A proline at the start of a helix, just past a loop bearing a methionine and an arginine, was the landmark of this site on a bacterial anti-anti-sigma factor. Beyond it the helix displayed isoleucine, valine and glutamate side chains before giving way to another loop.

Target sequence: MDRVPILRLQDYLLVTIQVELHDQLAVTLQDDLTQTLSRTHASGVLIDISALEIVDSFIGRTLAHIAAMARVMDANTVIVGMRPAVAITLVELGMTLDGINTALNVDKGMALLRDLGSEGLETDDA

Starting minibinder, 93 residues: MSEEMRELLEEYREQMREAIRRGDDEEVRRLAQEALDRLVNAKNPEERAEAIALLKSLAEVVEEEADGETAWEIFLEAFQEYQRRLGAFRRAQ

This is the structural model for those sequences.
């Protein structure tokens, strides 16, 4: 059974999507992410989709579902590596990624997660 | 789509290419915002299809020219703003 690896980067989790997500793989990923977030108390999830050239409504819904789950567990989600053409495809499909942030790459995504985490402190603008 | 629209797409592509090459971040933002505004304001399937064609044309240029991260970031910022507007609209229903 295939699994999407979940990597730990500092206080964040990194998921890289390199293959098309079919139903079982997406369910397994969501379960694994829930378990890992609960165990580690990570404050952020980075989802790298730079390898995706073609996306469909299932991918969009899966990303939105992951972000909603992570938010329940007090973690922010950032999608990184989204190609402009992929972004336009999501628009064509009428998909929203409401409550999901985007950044150019992992480094910028980590910086964004750090900024989002400091919102609770309010006095630390980094 | 008309011959006039095809000429408009070529003009937008050239404007975006020139803006990226000269580092004109304000023009890059304006072009992206204009295309997204056309999508938000589309009244029928033809206008929607034209807005999508424009966005695809601009995205192609950004990908071709955007080894410079700035243009890609500006495009994604405009896209993120559009997503927030769309999400707020859907929550109100």
């Amino acid at each position: 059974m295939d699994r999407v690896p979940i990597l730990r980067l500092q206080d964040y989790l990194l998921v890289t999507i390199q293959v098309e997500l079919h139903d079982q793989l997406a369910v397994t990923l969501q379960d694994d992410l829930t378990q890992t977030l609960s165990r580690t108390h990570a404050s952020g999830v980075l989802i790298d989709i730079s390898a995706l050239e073609i996306v469909d409504s299932f991918i969009g819904r899966t990303l939105a579902h992951i972000a909603a789950m992570a938010r329940v567990m007090d973690a922010n989600t950032v999608i990184v590596g989204m190609r402009p053409a992929v972004a336009i495809t999501l628009v064509e499909l009428g998909m929203t990624l409401d409550g999901i942030n985007t950044a150019l790459n992992v480094d910028k995504g980590m910086a964004l997660l750090r900024d989002l985490g400091s919102e609770g402190l309010e006095t630390d603008d980094a | 789509m008309s011959e006039e629209m095809r000429e408009l797409l070529e003009e937008y592509r050239e404007q975006m290419r020139e803006a990226i090459r000269r580092g004109d971040d304000e023009e890059v933002r304006r072009l992206a915002q204009e295309a997204l505004d056309r999508l938000v304001n589309a009244k029928n399937p033809e206008e929607r299809a034209e807005a999508i064609a424009l966005l695809k044309s601009l995205a192609e240029v950004v990908e071709e020219e955007a080894d410079g991260e700035t243009a890609w970031e500006i495009f994604l910022e405009a896209f993120q703003e559009y997503q927030r507007r769309l999400g707020a609209f859907r929550r109100a229903q």

The binder met this surface with its third and fourth helices. Each trial made a mutation in the best design so far, called the reference. All structures were generated by a model, and the effects on binding were computed from them, not measured.

Trial 1 made the mutation Lys56Tyr in the binder's third helix, where the lysine lay against target Ile88 and formed a salt bridge with Glu92. The variant was predicted to bind worse, and its position on the target became uncertain. A rigid aromatic ring may have fitted poorly where a flexible chain had been.

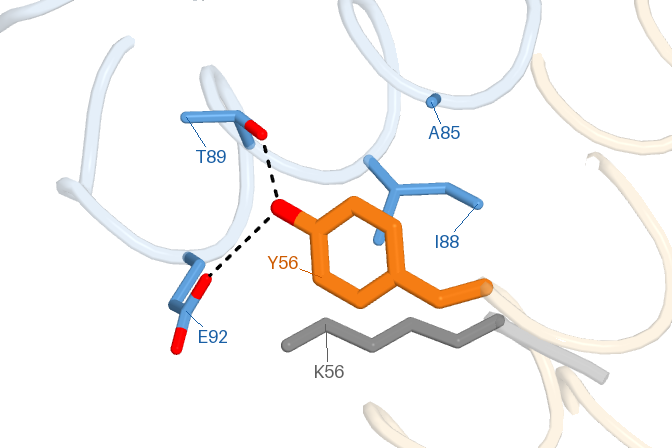
Lys56Tyr near target Ala85, Ile88, Thr89 and Glu92, with the old side chain in gray, the new one in orange and target residues in blue. Throughout, dashed lines are the polar contacts of just the one model drawn; the description keeps to bonds found in a majority of the models.

In trial 2, Arg91Phe replaced an arginine near the binder's C-terminus that paired with target Asp98. Predicted affinity was essentially unchanged, and the mutation was not kept. The phenylalanine made no lasting contact with the target, suggesting that the salt bridge had contributed little.

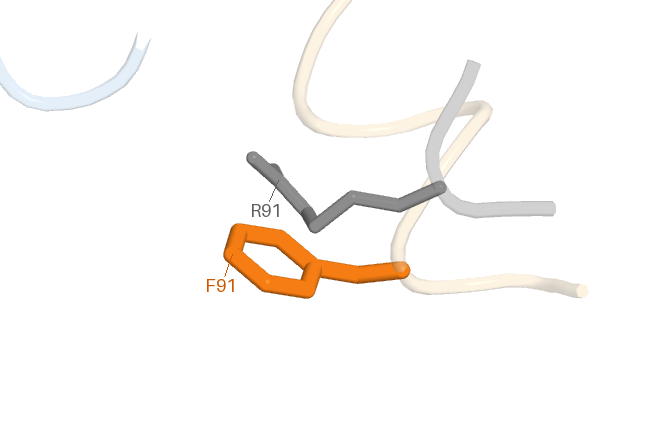
Arg91Phe, with the old binder superimposed on the new pose and no target residue near enough to draw.

Trial 3 tested Gln83Leu in the fourth helix, where the glutamine rested on target Thr96. The modelled interaction stayed about as strong, so the glutamine remained. Leucine only grazed target Thr96 and Leu97; a similarly sized nonpolar group was apparently tolerated without adding useful packing.

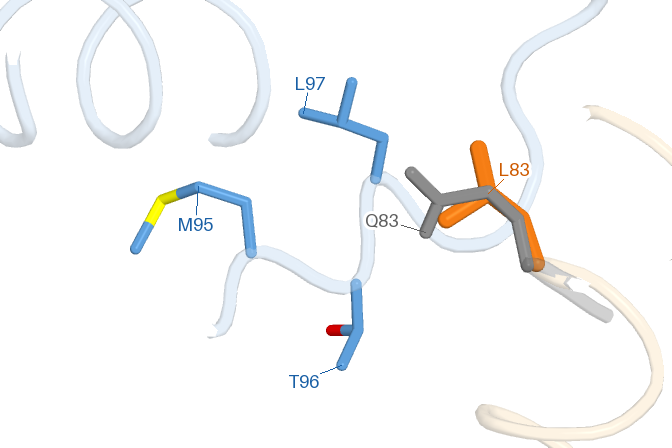
Gln83Leu beside target Met95, Thr96 and Leu97.

Binder Ile52, which packed against target Glu92, was changed in trial 4 by Ile52Asn. The modelled interface deteriorated, and no reliable binding arrangement emerged. Asparagine is more polar than isoleucine and less suited to a helix, so it may have weakened either the packing or the helix presenting it.

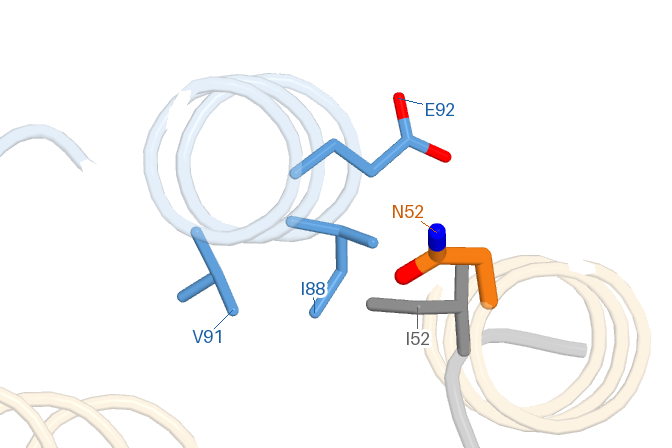
Ile52Asn with target Ile88, Val91 and Glu92.

Trial 5, Arg91Glu, reversed the charge of the binder's partner for target Asp98. The design was predicted to bind about as well as the reference, which stayed in place. The glutamate had no persistent target contact. Near the end of a chain, an exposed residue can probably turn away from a like charge at little cost.

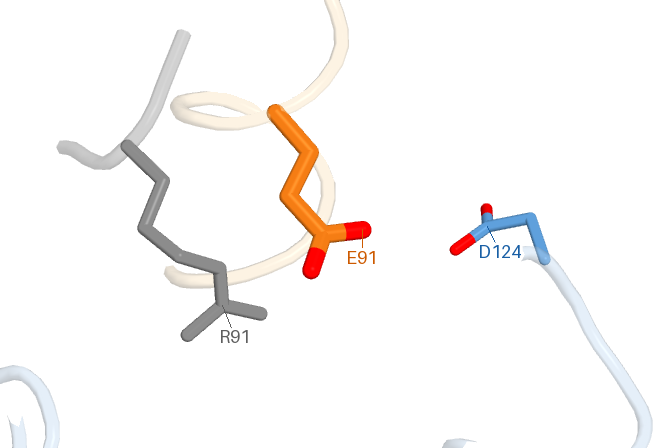
Arg91Glu and target Asp124, with the old binder overlaid on the new pose.

Trial 6 introduced Glu63Ile. This binder glutamate packed on target Pro84 and hydrogen-bonded to the backbone of Ala85. Predicted affinity fell, and the binder could no longer be placed with confidence. Backbone NH groups in the first turn of a helix lack partners within that helix, and the glutamate had probably capped one, which isoleucine cannot do.

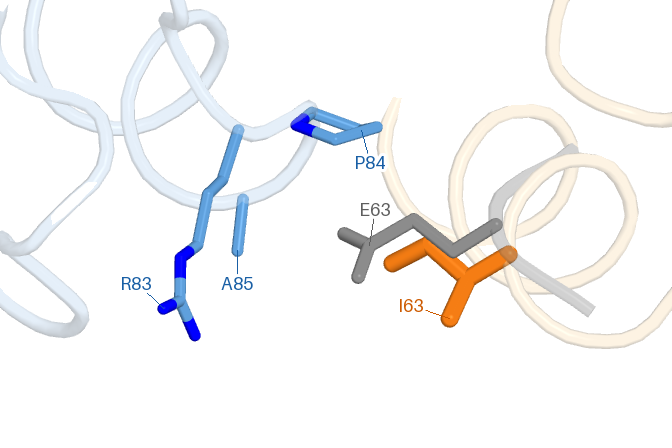
Glu63Ile next to target Arg83, Pro84 and Ala85.

In trial 7, Gly87Ile added a side chain to the fourth helix, where glycine had only brushed target Asp98. The modelled interface improved, and this design became the reference. The isoleucine packed against target Thr96 and Asp98. It probably filled vacant space beside that loop, and replacing a flexible glycine may also have steadied the helix.

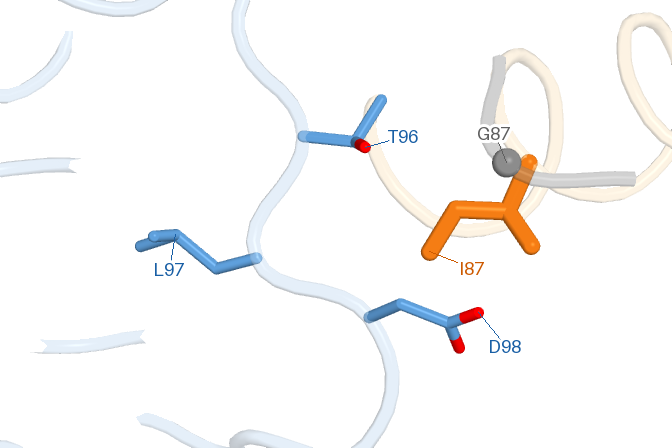
Gly87Ile alongside target Thr96, Leu97 and Asp98.

Trial 8 made Gly68Pro at the start of the fourth helix, where the glycine had no regular target contact. Predicted affinity held level, and the mutation was set aside. The proline also stayed clear of the target, while binder Phe79 gained contact with target Leu90 and binder Trp72 lost its hydrogen bond to the backbone of target Met82. Proline is often tolerated in a helix's first turn, which may explain the neutral result.

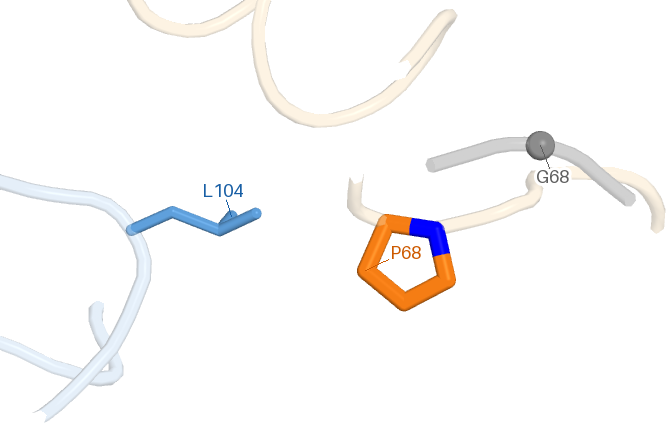
Gly68Pro near target Leu104, with the old binder superimposed on the new pose.

Trial 9 tested Gln83Arg. In the current reference, the glutamine packed on target Thr96 and also hydrogen-bonded to the backbone of Met95 and Leu97. The modelled interaction got weaker. Arginine bonded instead to the backbone of target Thr96, Leu97 and Ile100. Since leucine had been tolerated earlier, the likelier problem was the length or charge of arginine, more than the loss of particular bonds.

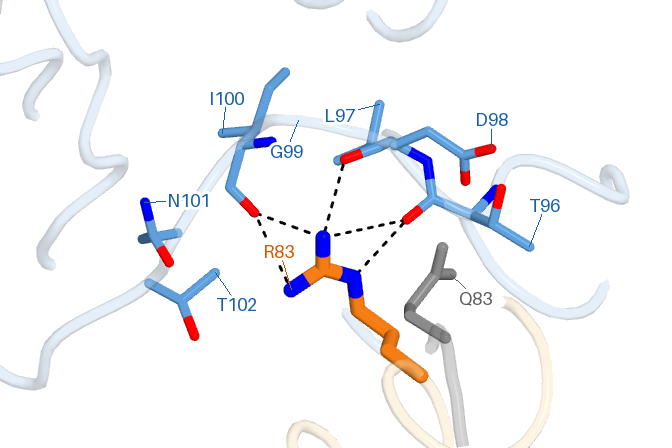
Gln83Arg with the target stretch from Thr96 to Thr102.

With Lys56Glu, trial 10 put an acid in place of the binder lysine that touched target Ile88 and paired with Glu92. The modelled interface neither improved nor deteriorated appreciably, and lysine was retained. The new glutamate sat close to target Glu92 despite their like charges. The salt bridge thus seemed dispensable, pointing to bulk or shape as the earlier difficulty with tyrosine.

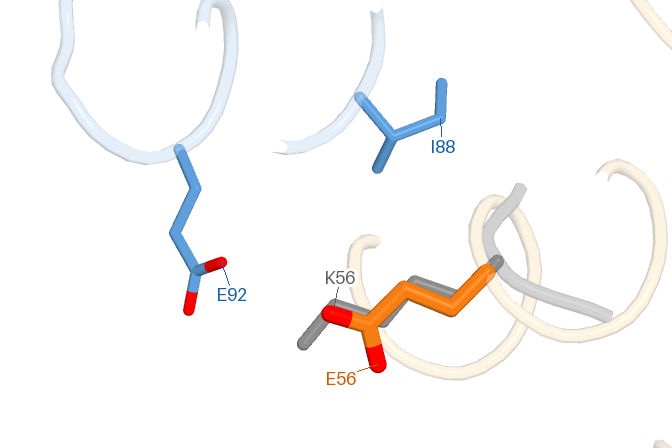
Lys56Glu facing target Ile88 and Glu92.

Trial 11, Arg91Lys, shortened the side chain that reached target Asp98 while preserving its charge. The variant was predicted to bind much like the reference and was not adopted. Lysine formed no stable contact. Aromatic, acidic and basic replacements had now all given up this salt bridge without an evident penalty.

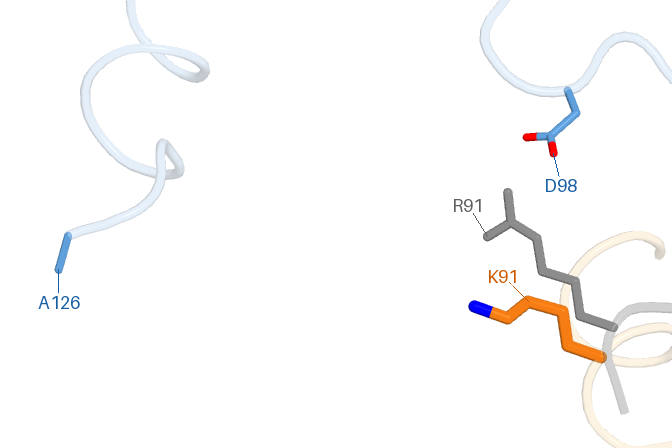
Arg91Lys with target Asp98 and Ala126.

In trial 12, Glu73Arg altered a fourth-helix glutamate that packed against target Leu104 and Lys108 and formed a salt bridge with the lysine. Predicted affinity fell. The arginine made only glancing contact with target Leu104. Unlike the reversals at binder positions 56 and 91, this one carried a cost, probably because it sacrificed packing as well as setting positive charges near each other.

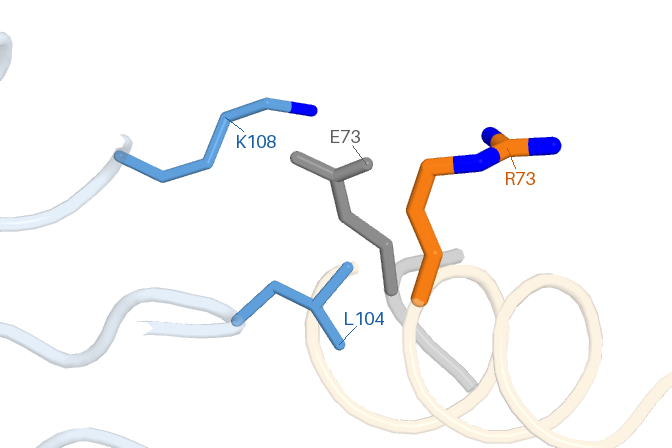
Glu73Arg opposite target Leu104 and Lys108.

Trial 13 added a hydroxyl group through Phe75Tyr, on a binder ring that lay against target Pro84 and Ile88. The design was predicted to bind worse. Tyrosine kept those contacts, but binder Trp72 lost its packing on target Met82, and binder Gln83 its bond to the backbone of target Leu97. The hydroxyl may have been hard to accommodate in this nonpolar patch, shifting the helix.

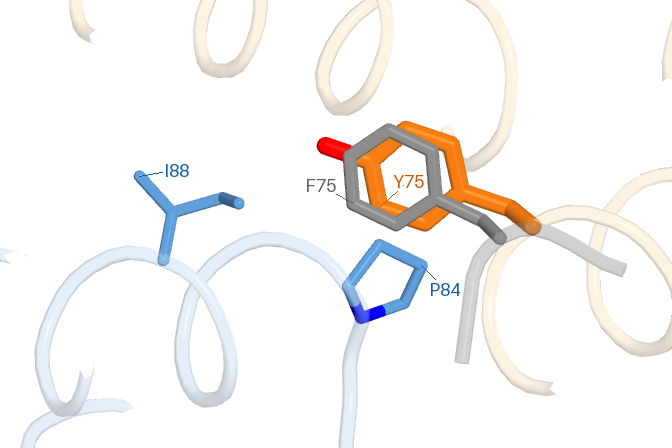
Phe75Tyr against target Pro84 and Ile88.

Trial 14 made Trp72Gln. The binder tryptophan packed on target Met82, Arg83, Pro84 and Leu104 and hydrogen-bonded to the Met82 backbone. The modelled interaction got stronger, and the mutation was carried forward with Gly87Ile. Glutamine touched only target Pro84, while binder Glu63 gained packing against target Arg83. The contacts alone did not explain the gain, though removing the large ring may have let its neighbours settle more comfortably.

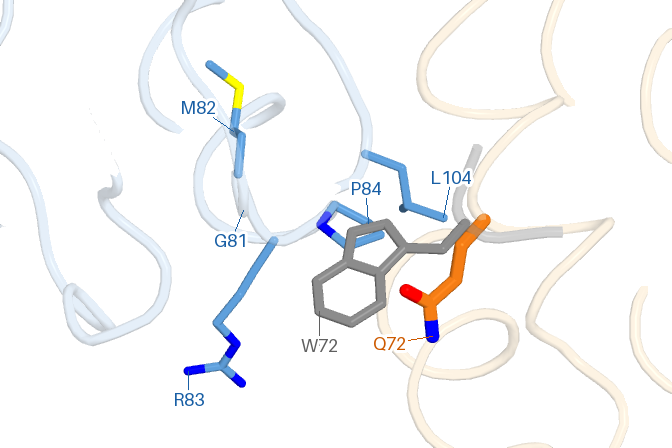
Trp72Gln among target Gly81, Met82, Arg83, Pro84 and Leu104.

In trial 15, Ala59Asp replaced a small third-helix residue that sat against target Pro84. The modelled interface deteriorated sharply. The aspartate touched target Ile88 instead, and binder Glu63 lost both its packing on target Arg83 and Pro84 and its bond to the Ala85 backbone. A larger, charged group in this close nonpolar contact probably pushed the helix away from the proline.

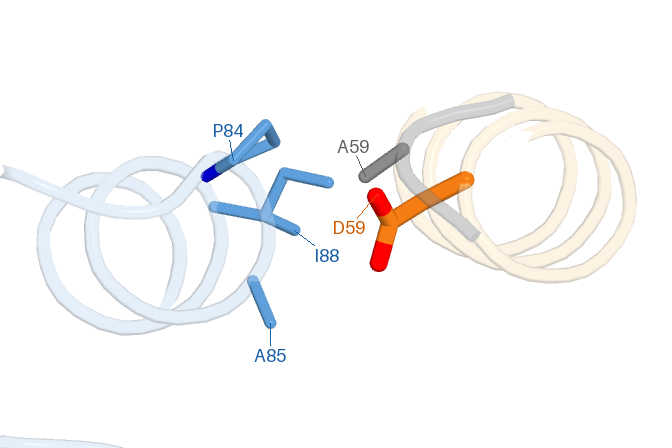
Ala59Asp beside target Pro84, Ala85 and Ile88.

Trial 16, Phe79Trp, enlarged a fourth-helix ring that packed on target Met82, Ala87 and Val91. Predicted affinity rose, and the variant became the new reference. Tryptophan preserved that packing, reached target Thr102 and hydrogen-bonded to the backbone of Ala87. The hollow apparently had room for a larger ring and offered a partner for the indole NH.

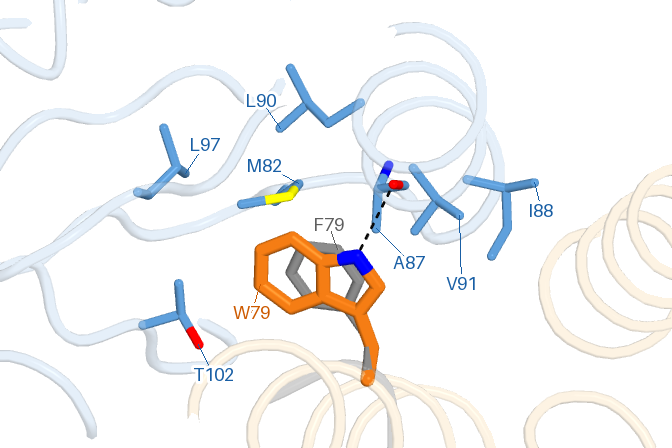
Phe79Trp surrounded by target Met82, Ala87, Ile88, Leu90, Val91, Leu97 and Thr102.

Trial 17 tested Lys56Arg, at a lysine whose contact in this reference was the salt bridge to target Glu92. The modelled interaction was of similar strength, and the reference stood. Arginine kept the bridge, packed on target Ile88 and hydrogen-bonded to Thr89, but binder Glu63 lost a salt bridge it had formed with target Arg83. The gains and the loss may have cancelled.

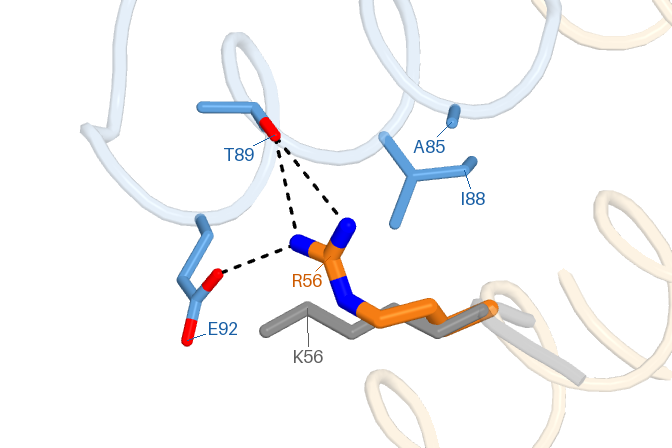
Lys56Arg near target Ala85, Ile88, Thr89 and Glu92.

In trial 18, Ser57Gly removed a third-helix side chain that had no consistent target contact. Predicted affinity was about the same, and the serine stayed. Glycine likewise made no contact, and any added flexibility seemed to matter little to the interface.

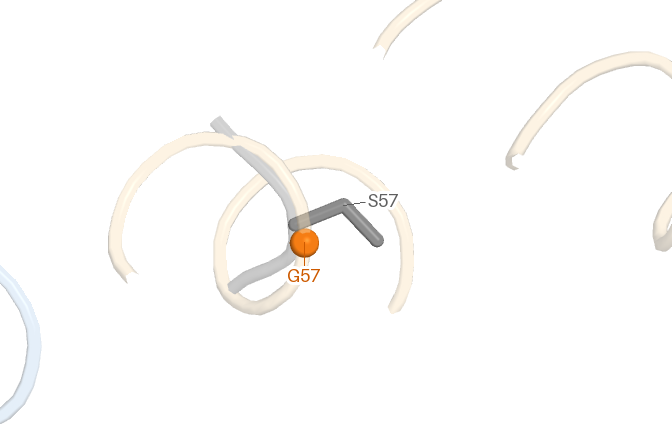
Ser57Gly, with no target residue close enough to be shown.

Trial 19 made Ile52Tyr at the binder isoleucine resting on target Glu92. The variant was predicted to bind worse. Tyrosine packed on target Val91 and Glu92 and hydrogen-bonded to the Val91 backbone, but binder Arg48 lost its own bond to that backbone, and binder Gln83 lost its packing on target Thr96. The ring seemed to displace existing interactions. Together with the asparagine result, this suggested a preference for a compact hydrophobic residue.

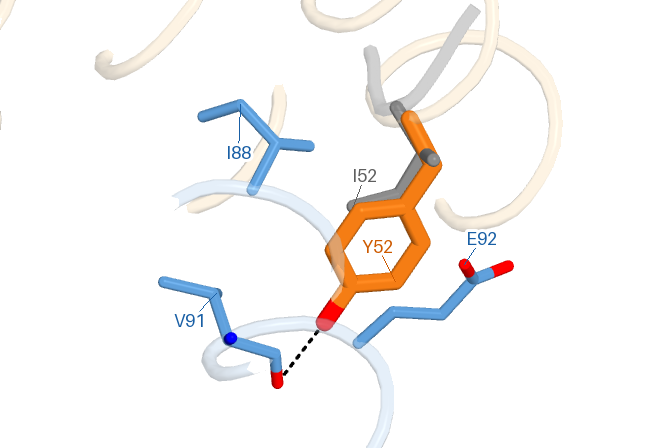
Ile52Tyr with target Ile88, Val91 and Glu92.

The best design overall combined Gly87Ile, Trp72Gln and Phe79Trp. It was predicted to bind far better than the starting design, and its interface was modelled with confidence.

Final sequence: MSEEMRELLEEYREQMREAIRRGDDEEVRRLAQEALDRLVNAKNPEERAEAIALLKSLAEVVEEEADGETAQEIFLEAWQEYQRRLIAFRRAQ

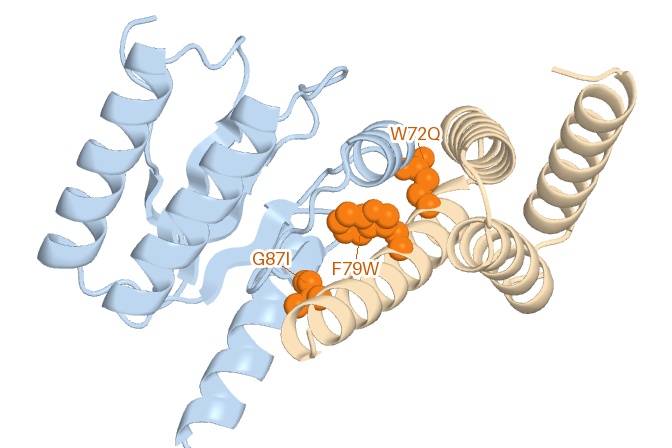
The final complex, with the target in pale blue, the binder in pale orange and the side chains that differ from the start as orange spheres.

For this target, the predictions favored close nonpolar packing along the helix bearing Pro84, Ile88 and Val91. On the binder, that meant a small alanine at 59, phenylalanine at 75 and tryptophan at 79, whose ring also bonded to the target backbone. Around this core they favored binder Ile52 against target Glu92, binder Ile87 against the target's Thr96 loop, and glutamine over tryptophan at binder position 72. Binder Arg48, Leu55 and Tyr82 also made contacts but were never varied.

The polar residues best supported by the predictions were binder Glu63, at the start of the target helix, and binder Glu73, opposite target Lys108. The salt bridges from binder positions 56 and 91 appeared optional. The binder changes to avoid were aspartate at 59, above all, followed by tyrosine at 52, 56 or 75, asparagine at 52, isoleucine at 63, and arginine at 73 or 83. New contacts alone did not raise predicted affinity: the fit of the neighbouring residues seemed to matter as much.